Interviewer: What surface does the binder cover?

Designer: A patch of helices and loops on large ribosomal subunit protein uL22 from a Poribacteria bacterium, with both hydrophobic and acidic side chains. All structures and binding effects here are computational predictions, with no experimental measurements behind them.

Interviewer: The target sequence is: MSARAVAKNAPLSAQKVRLVADLVRNKTVNEAVDLLHYNGNRASHIVGRLLKSAVANAEELDATEAWHEGADLDPDALFVKKIFVDEGVTMKRIRPRARGMAFRVLRRRCHITLEVDDR

The starting nanobody, numbered sequentially like the target, is: QVQLVESGGGLVQAGGSLRLSCVVSGSTFNVLRMGWYRQAPGKQRELVAAISSSGGTYYVDSVKGRFTISKDNAKKTVYLQMNSLKPEDTADYFCNLLQFQGGLRRVWGQGTQVTVSS

Co-folded model of the target and the binder:
């Protein structure tokens, strides 16, 4: 059984997050942490928090004997088995500016799913 | 840095009881669970009991009903109450914690020996 976490309506374009998702897919949790740290952008911070949530969920399953039928969780074997990004609603905002000018600003959103597993 | 110190091991007759203690020093931020492992000579280390941050517990089948894991968060201490001890329980007992602080890692104590004589 894998453990997952979902970030709904993340305030980033799906395209930007997919670049980071590709960096960490199939990496161990600790490799992913290092990669996200070095990459250092907003998408990396969001994926990093999501990774922490997925790991906490895996520990809860392990503590209740649900994780692989009582097998002990191995922190060095836990890896990002799945990470994928769906597009969310794009909001178009108009910001007033001096002299009656207005600029259109897009606020893209996405949904991020991250799963960890040890096999 | 987190350090674990076990105590409470010793020699006890079969049917007797011992209480192991594991004191955590240093930062305990983001500890996901703590547990007790044991290793008998010539055997692989095995998980005996674990307690999660939410208080959920796990026991290996051979100790269910005889051993109880508990924690005291104020004292940063995890306990293993071991009752109805058998010679098969003879092993080095190690405290362990799982922490996600800058990365996912296990921290091990140095161990405490439990010897159960027949």
């Amino acid at each position: 059984m894998s453990a997952r976490a979902v970030a709904k309506n993340a305030p980033l374009s799906a395209q930007k997050v997919r670049l980071v998702a590709d960096l960490v897919r199939n990496k161990t949790v600790n490799e992913a942490v290092d990669l996200l740290h070095y990459n250092g952008n907003r998408a990396s911070h969001i994926v990093g928090r999501l990774l922490k949530s997925a790991v906490a969920n895996a520990e809860e399953l392990d503590a209740t004997e649900a994780w692989h039928e009582g097998a002990d969780l191995d922190p060095d074997a836990l890896f990002v088995k799945k990470i994928f990004v769906d597009e969310g609603v794009t909001m178009k905002r108009i910001r007033p500016r001096a002299r009656g000018m207005a600029f259109r600003v897009l606020r893209r959103r996405c949904h991020i799913t991250l799963e960890v597993d040890d096999r | 840095q987190v350090q674990l110190v076990e105590s409470g091991g010793g020699l006890v007759q079969a049917g007797g009881s011992l209480r192991l203690s594991c004191v955590v020093s240093g930062s305990t931020f983001n500890v996901l669970r703590m547990g007790w492992y044991r290793q008998a000579p010539g055997k692989q280390r095995e998980l005996v009991a674990a307690i999660s941050s939410s208080g959920g517990t796990y026991y290996v089948d051979s100790v269910k009903g005889r051993f109880t894991i508990s924690k005291d968060n104020a004292k940063k201490t995890v306990y293993l109450q071991m009752n109805s001890l058998k010679p098969e329980d003879t092993a080095d007992y190690f405290c362990n914690l799982l922490q996600f602080q800058g990365g996912l890692r296990r921290v091990w104590g140095q161990g405490t020996q439990v010897t159960v004589s027949s």

How do they meet?

Designer: The binder's F100 and L104, in the CDR3 loop, lie against a target patch that includes V33, V55 and P75. Binder R33, K64 and R106 form salt bridges with acidic target residues, and framework Y37 hydrogen-bonds to target D72.

Interviewer: The first round is L32N+R33Y+F100V. What happens?

Designer: Predicted affinity decreases sharply, and no reliable pose emerges. In CDR1, L32 and R33 rest on target E59, with R33 also pairing with D62 and D72, while F100 covers the hydrophobic patch. Lost charge or lost bulk could each be responsible.

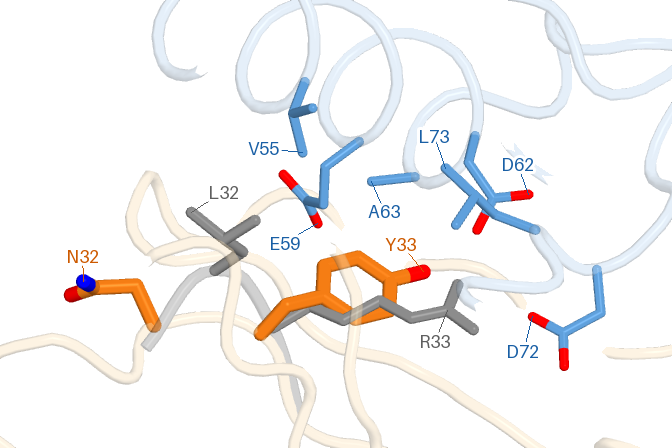
R33Y and L32N near target E59, D62 and D72, with old side chains gray, new ones orange and target residues blue. The close-ups each come from a single predicted structure, whose polar contacts are dashed; a bond that most other predictions lack is treated as absent in the text.

Interviewer: And L104V alone?

Designer: Computed binding goes down steeply, leaving the placement uncertain. Leucine lies against target V55 and P75, and its backbone hydrogen-bonds to target N30. The shorter, beta-branched valine probably fits this spot poorly.

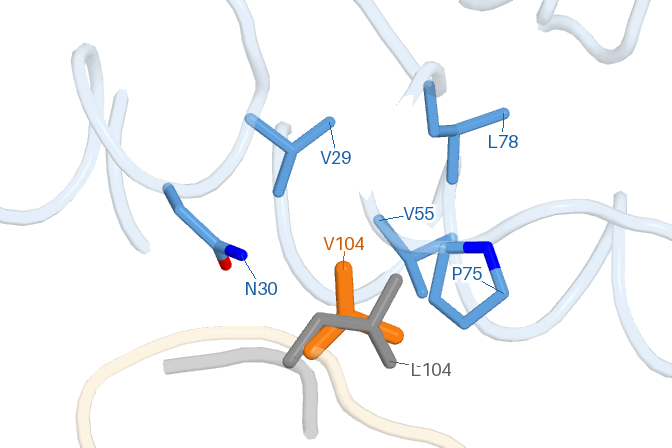
L104V beside target N30, V55 and P75.

Interviewer: What about L98R, in CDR3?

Designer: Predicted affinity increases greatly, making this the current lead. Leucine rests only on target P75. Arginine keeps that contact, forms salt bridges with E59, D62 and D72, and hydrogen-bonds to the L73 backbone. Binder R106 gives up its bonds to D72 and L73, but reaching this acidic cluster apparently outweighs that.

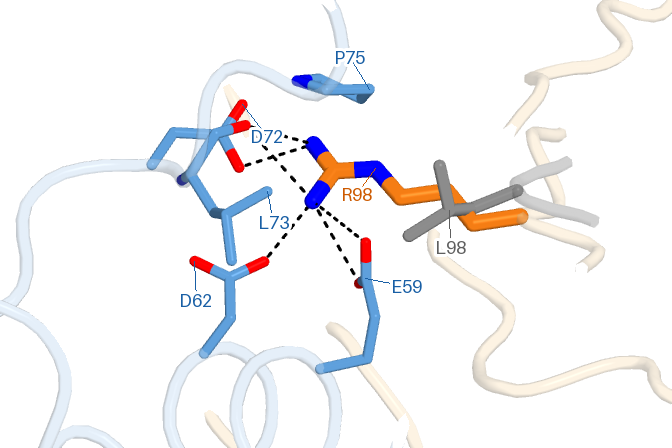
L98R with target E59, D62, D72, L73 and P75.

Interviewer: How does L32V+Y59F fare on that background?

Designer: Computed binding drops a long way, with no dependable pose. Binder L32 now nestles against target V55, A56 and E59, whereas Y59 in CDR2 only grazes target E65. Shortening L32 is the likelier cause, though it isn't tested alone.

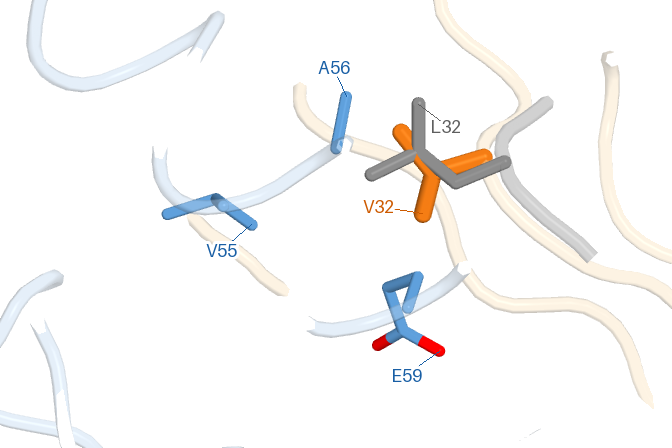
L32V near target V55, A56 and E59.

Interviewer: And S53N+Y58F+G103A?

Designer: The result is a large decrease in predicted affinity and an unresolved complex. In CDR2, Y58 lies on target A63 and E65 and bonds to A63 backbone to backbone, which phenylalanine could also do. Binder S53 and G103 hardly reach the target, so the contacts don't explain the loss.

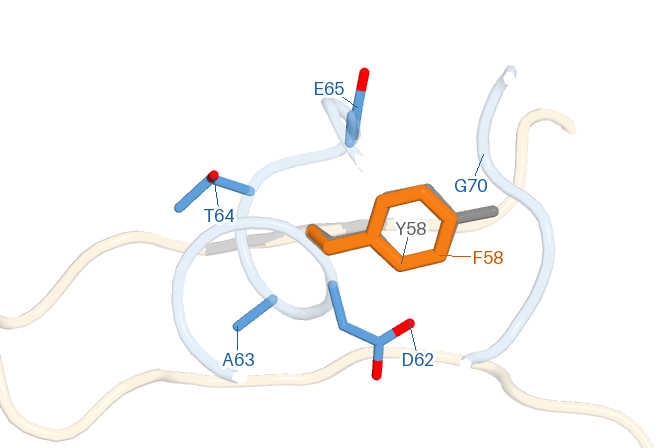
Y58F near target A63, T64 and E65.

Interviewer: What does N30A+R98H do?

Designer: Computed binding goes up, and both substitutions join the current lead. In CDR1, alanine gives up the hydrogen bond from binder N30 to target K52. H98 loses arginine's salt bridges but hydrogen-bonds to target E59 and sits against E59 and P75. The contacts don't account for the gain, and neither substitution can be credited alone.

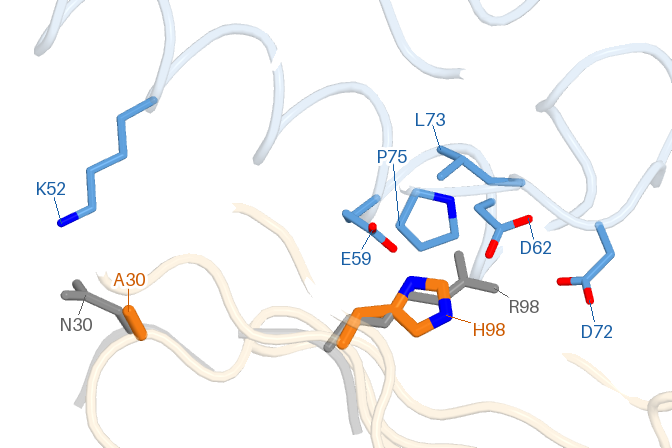
R98H and N30A with target K52, E59 and P75.

Interviewer: Next is I51G+S54E+L104P.

Designer: Predicted affinity decreases markedly. In CDR2, G51 loses a marginal contact with target A63, and E54 loses serine's hydrogen bond to target E60, plausibly through charge repulsion. Proline at 104 touches target V29 and P75 but loses V55 and the backbone bond to N30. Any of these could contribute.

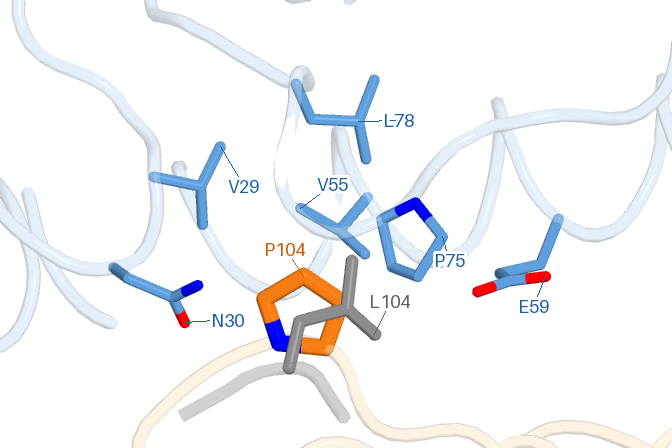
L104P near target V29, N30, V55 and P75.

Interviewer: What about S52A+G103F+L104F?

Designer: Computed binding is essentially unchanged, so the current lead stays. F104 keeps the bond to target N30 and spreads onto V29, E59, L73 and L78, while F103 settles on N30, V33 and D34. In CDR2, A52 loses serine's hydrogen bond to target E60. Gains and losses may cancel.

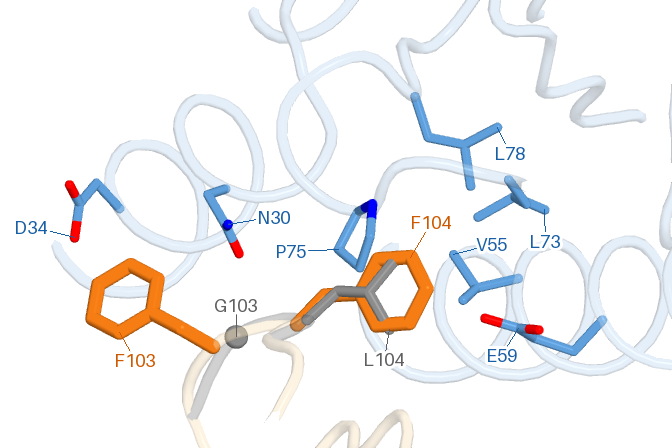
L104F and G103F with target N30, D34, V55, L73, P75 and L78.

Interviewer: And S52P+H98K?

Designer: Down goes computed binding, by a wide margin. Lysine forms salt bridges with target E59 and D62 but leaves P75, and proline loses the hydrogen bond to E60. Binder R33 and Y37 also lose their bonds to target D72, although R106 gains one. New salt bridges may not compensate for disturbing the neighbors.

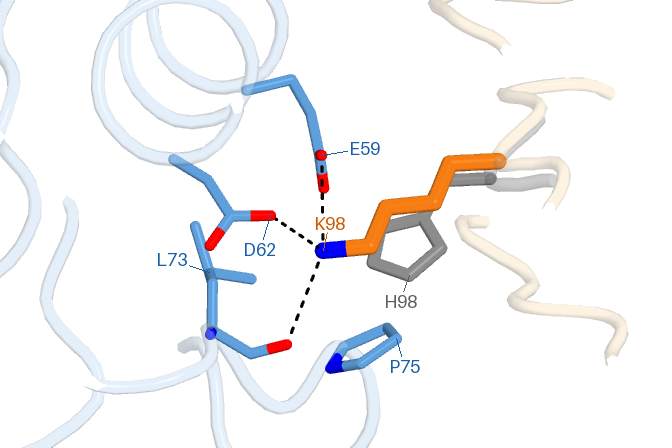
H98K near target E59, D62, L73 and P75.

Interviewer: How about S54R+F100V+G102L?

Designer: Predicted affinity falls heavily, and no trustworthy pose remains. Binder S54 hydrogen-bonds to target E60, F100 covers V29, V33, L51 and K52, and G102 in CDR3 brushes V33. Arginine might suit the glutamate, but its effect can't be separated from the CDR3 changes.

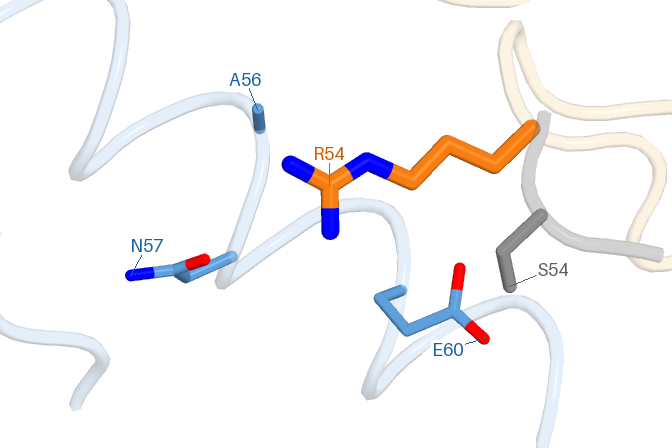
S54R near target A56, N57 and E60.

Interviewer: What does F100R do by itself?

Designer: It brings a steep decrease in predicted affinity, with no settled placement. It replaces an aromatic ring on target V29, V33 and L51 with a positive charge beside K52. That is probably a poor match for a largely nonpolar site.

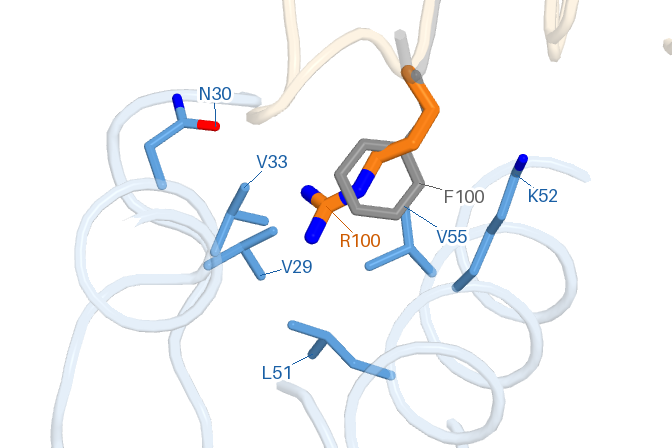
F100R with target V29, V33, L51 and K52.

Interviewer: And R33D+H98L?

Designer: Computed binding goes far down, and the pose is uncertain. Binder R33 pairs with target E59, D62 and D72, so aspartate would put negative charge among acids. Leucine also cannot make H98's hydrogen bond to E59. Repulsion seems likely, though both may matter.

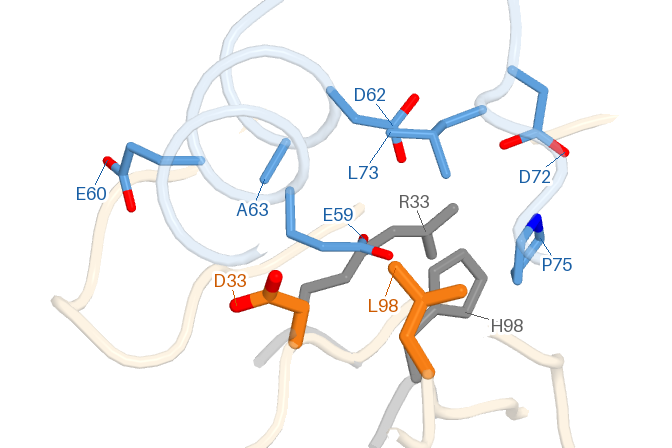
R33D and H98L near target E59, D62, D72 and P75.

Interviewer: Where does F100S+G102S land?

Designer: Predicted affinity decreases drastically, without a credible complex. Serine is too small and polar to replace the ring of F100 on target V29, V33 and L51. That probably contributes, but the neighboring glycine changes too.

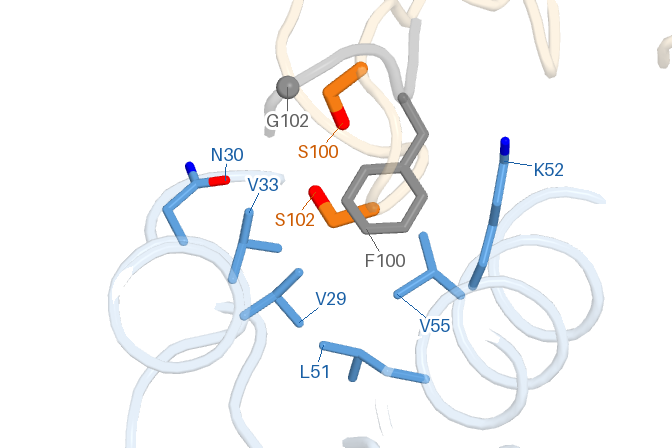
F100S and G102S near target V29, V33, L51 and K52.

Interviewer: What follows from L104S+R106Q?

Designer: A large fall in computed binding, with no convincing pose. Serine removes leucine's nonpolar surface from target V55 and P75. Binder R106 rests on P75, bonds to the L73 backbone and pairs with D74, and neutral glutamine cannot keep that salt bridge.

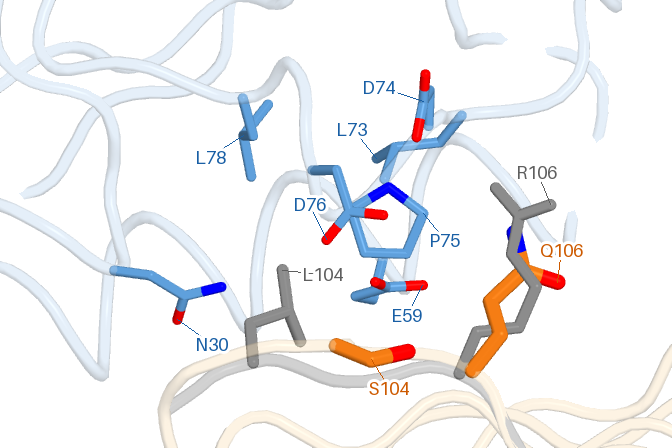
L104S and R106Q near target N30, L73, D74 and P75.

Interviewer: And G102L on its own?

Designer: Predicted affinity decreases strongly, and the binder has no reliable position. G102 only skims target V33, so contacts explain little. Glycine may permit a backbone turn that CDR3 needs, or there may be no room for a side chain.

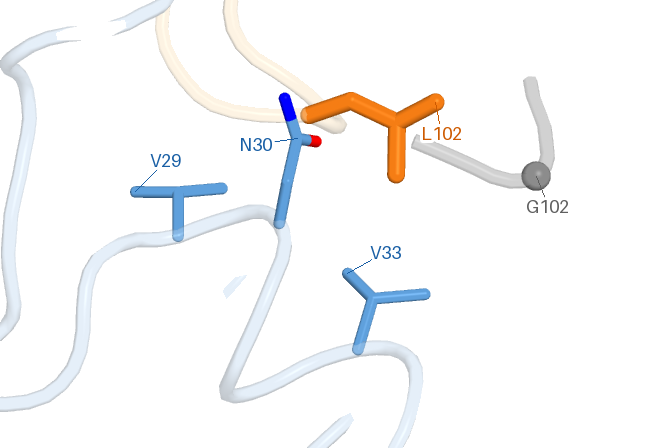
G102L beside target V29, N30 and V33.

Interviewer: How does F29L+I51L compare?

Designer: Computed binding holds about level, and neither is kept. Position 29 in CDR1 makes no lasting target contact with either side chain, and position 51 just grazes target A63 both times. Conservative swaps at these peripheral positions seem tolerated.

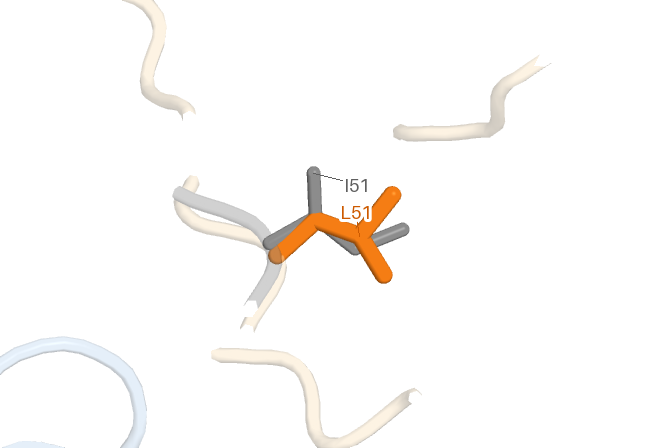
I51L, with no target residue close enough to be drawn.

Interviewer: What about S54L+G56R+Y58K, all in CDR2?

Designer: Predicted affinity increases, and these enter the current lead. L54 lies against target E60, with a backbone hydrogen bond in place of serine's bond, and binder S53 gains one too. R56 rests on target T64, which glycine scarcely reaches. K58 trades tyrosine's backbone bond to A63 for a salt bridge with D62 and hydrogen bonds to the D62 and A71 backbones. Positive charge plausibly suits this acidic edge, but no substitution is isolated.

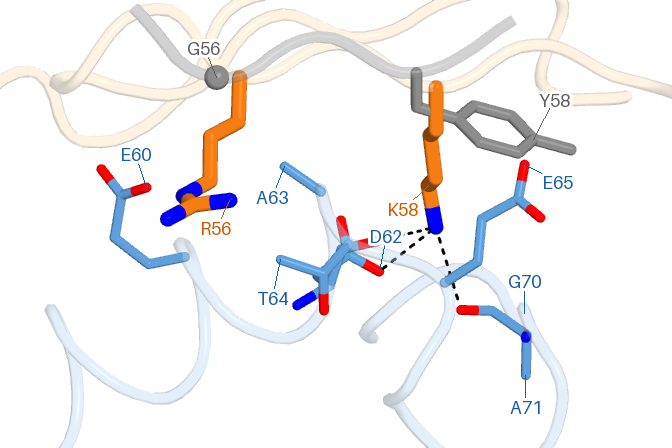
Y58K and G56R with target D62, A63, T64, E65 and A71.

Interviewer: Which design comes out best overall?

Designer: That one, carrying N30A+S54L+G56R+Y58K+L98H. Its predicted affinity is far above the starting design's, and its interface is modelled with confidence.

Its sequence is: QVQLVESGGGLVQAGGSLRLSCVVSGSTFAVLRMGWYRQAPGKQRELVAAISSLGRTKYVDSVKGRFTISKDNAKKTVYLQMNSLKPEDTADYFCNLHQFQGGLRRVWGQGTQVTVSS

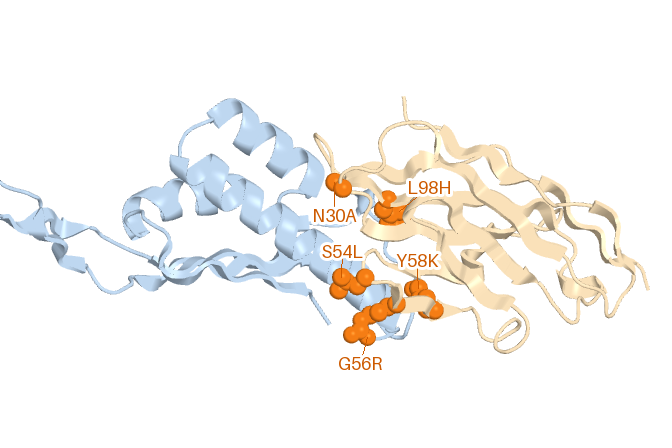
The whole final complex, with the target pale blue, the binder pale orange and side chains that differ from the start as orange spheres.

Interviewer: So what does this target want from a binder?

Designer: The predictions favor large hydrophobic side chains over target V29, V33, V55 and P75: phenylalanine at binder position 100, leucine or possibly phenylalanine at 104, and probably leucine at 32.

Against target E59, D62, E65 and D72, they favor positive charges and hydrogen-bond donors, as in binder R33, Y37, K58 and K64. Position 98 does well with histidine or arginine, both of which bond to E59 while touching P75. Along target E60 and T64, the best design uses S52, L54 and R56, supported by backbone hydrogen bonds.

They disfavor shrinking the hydrophobic anchors, putting charge at 100, replacing G102 with something bulky and, less certainly, placing acids opposite the target's own. Extra contacts alone do not guarantee higher predicted affinity.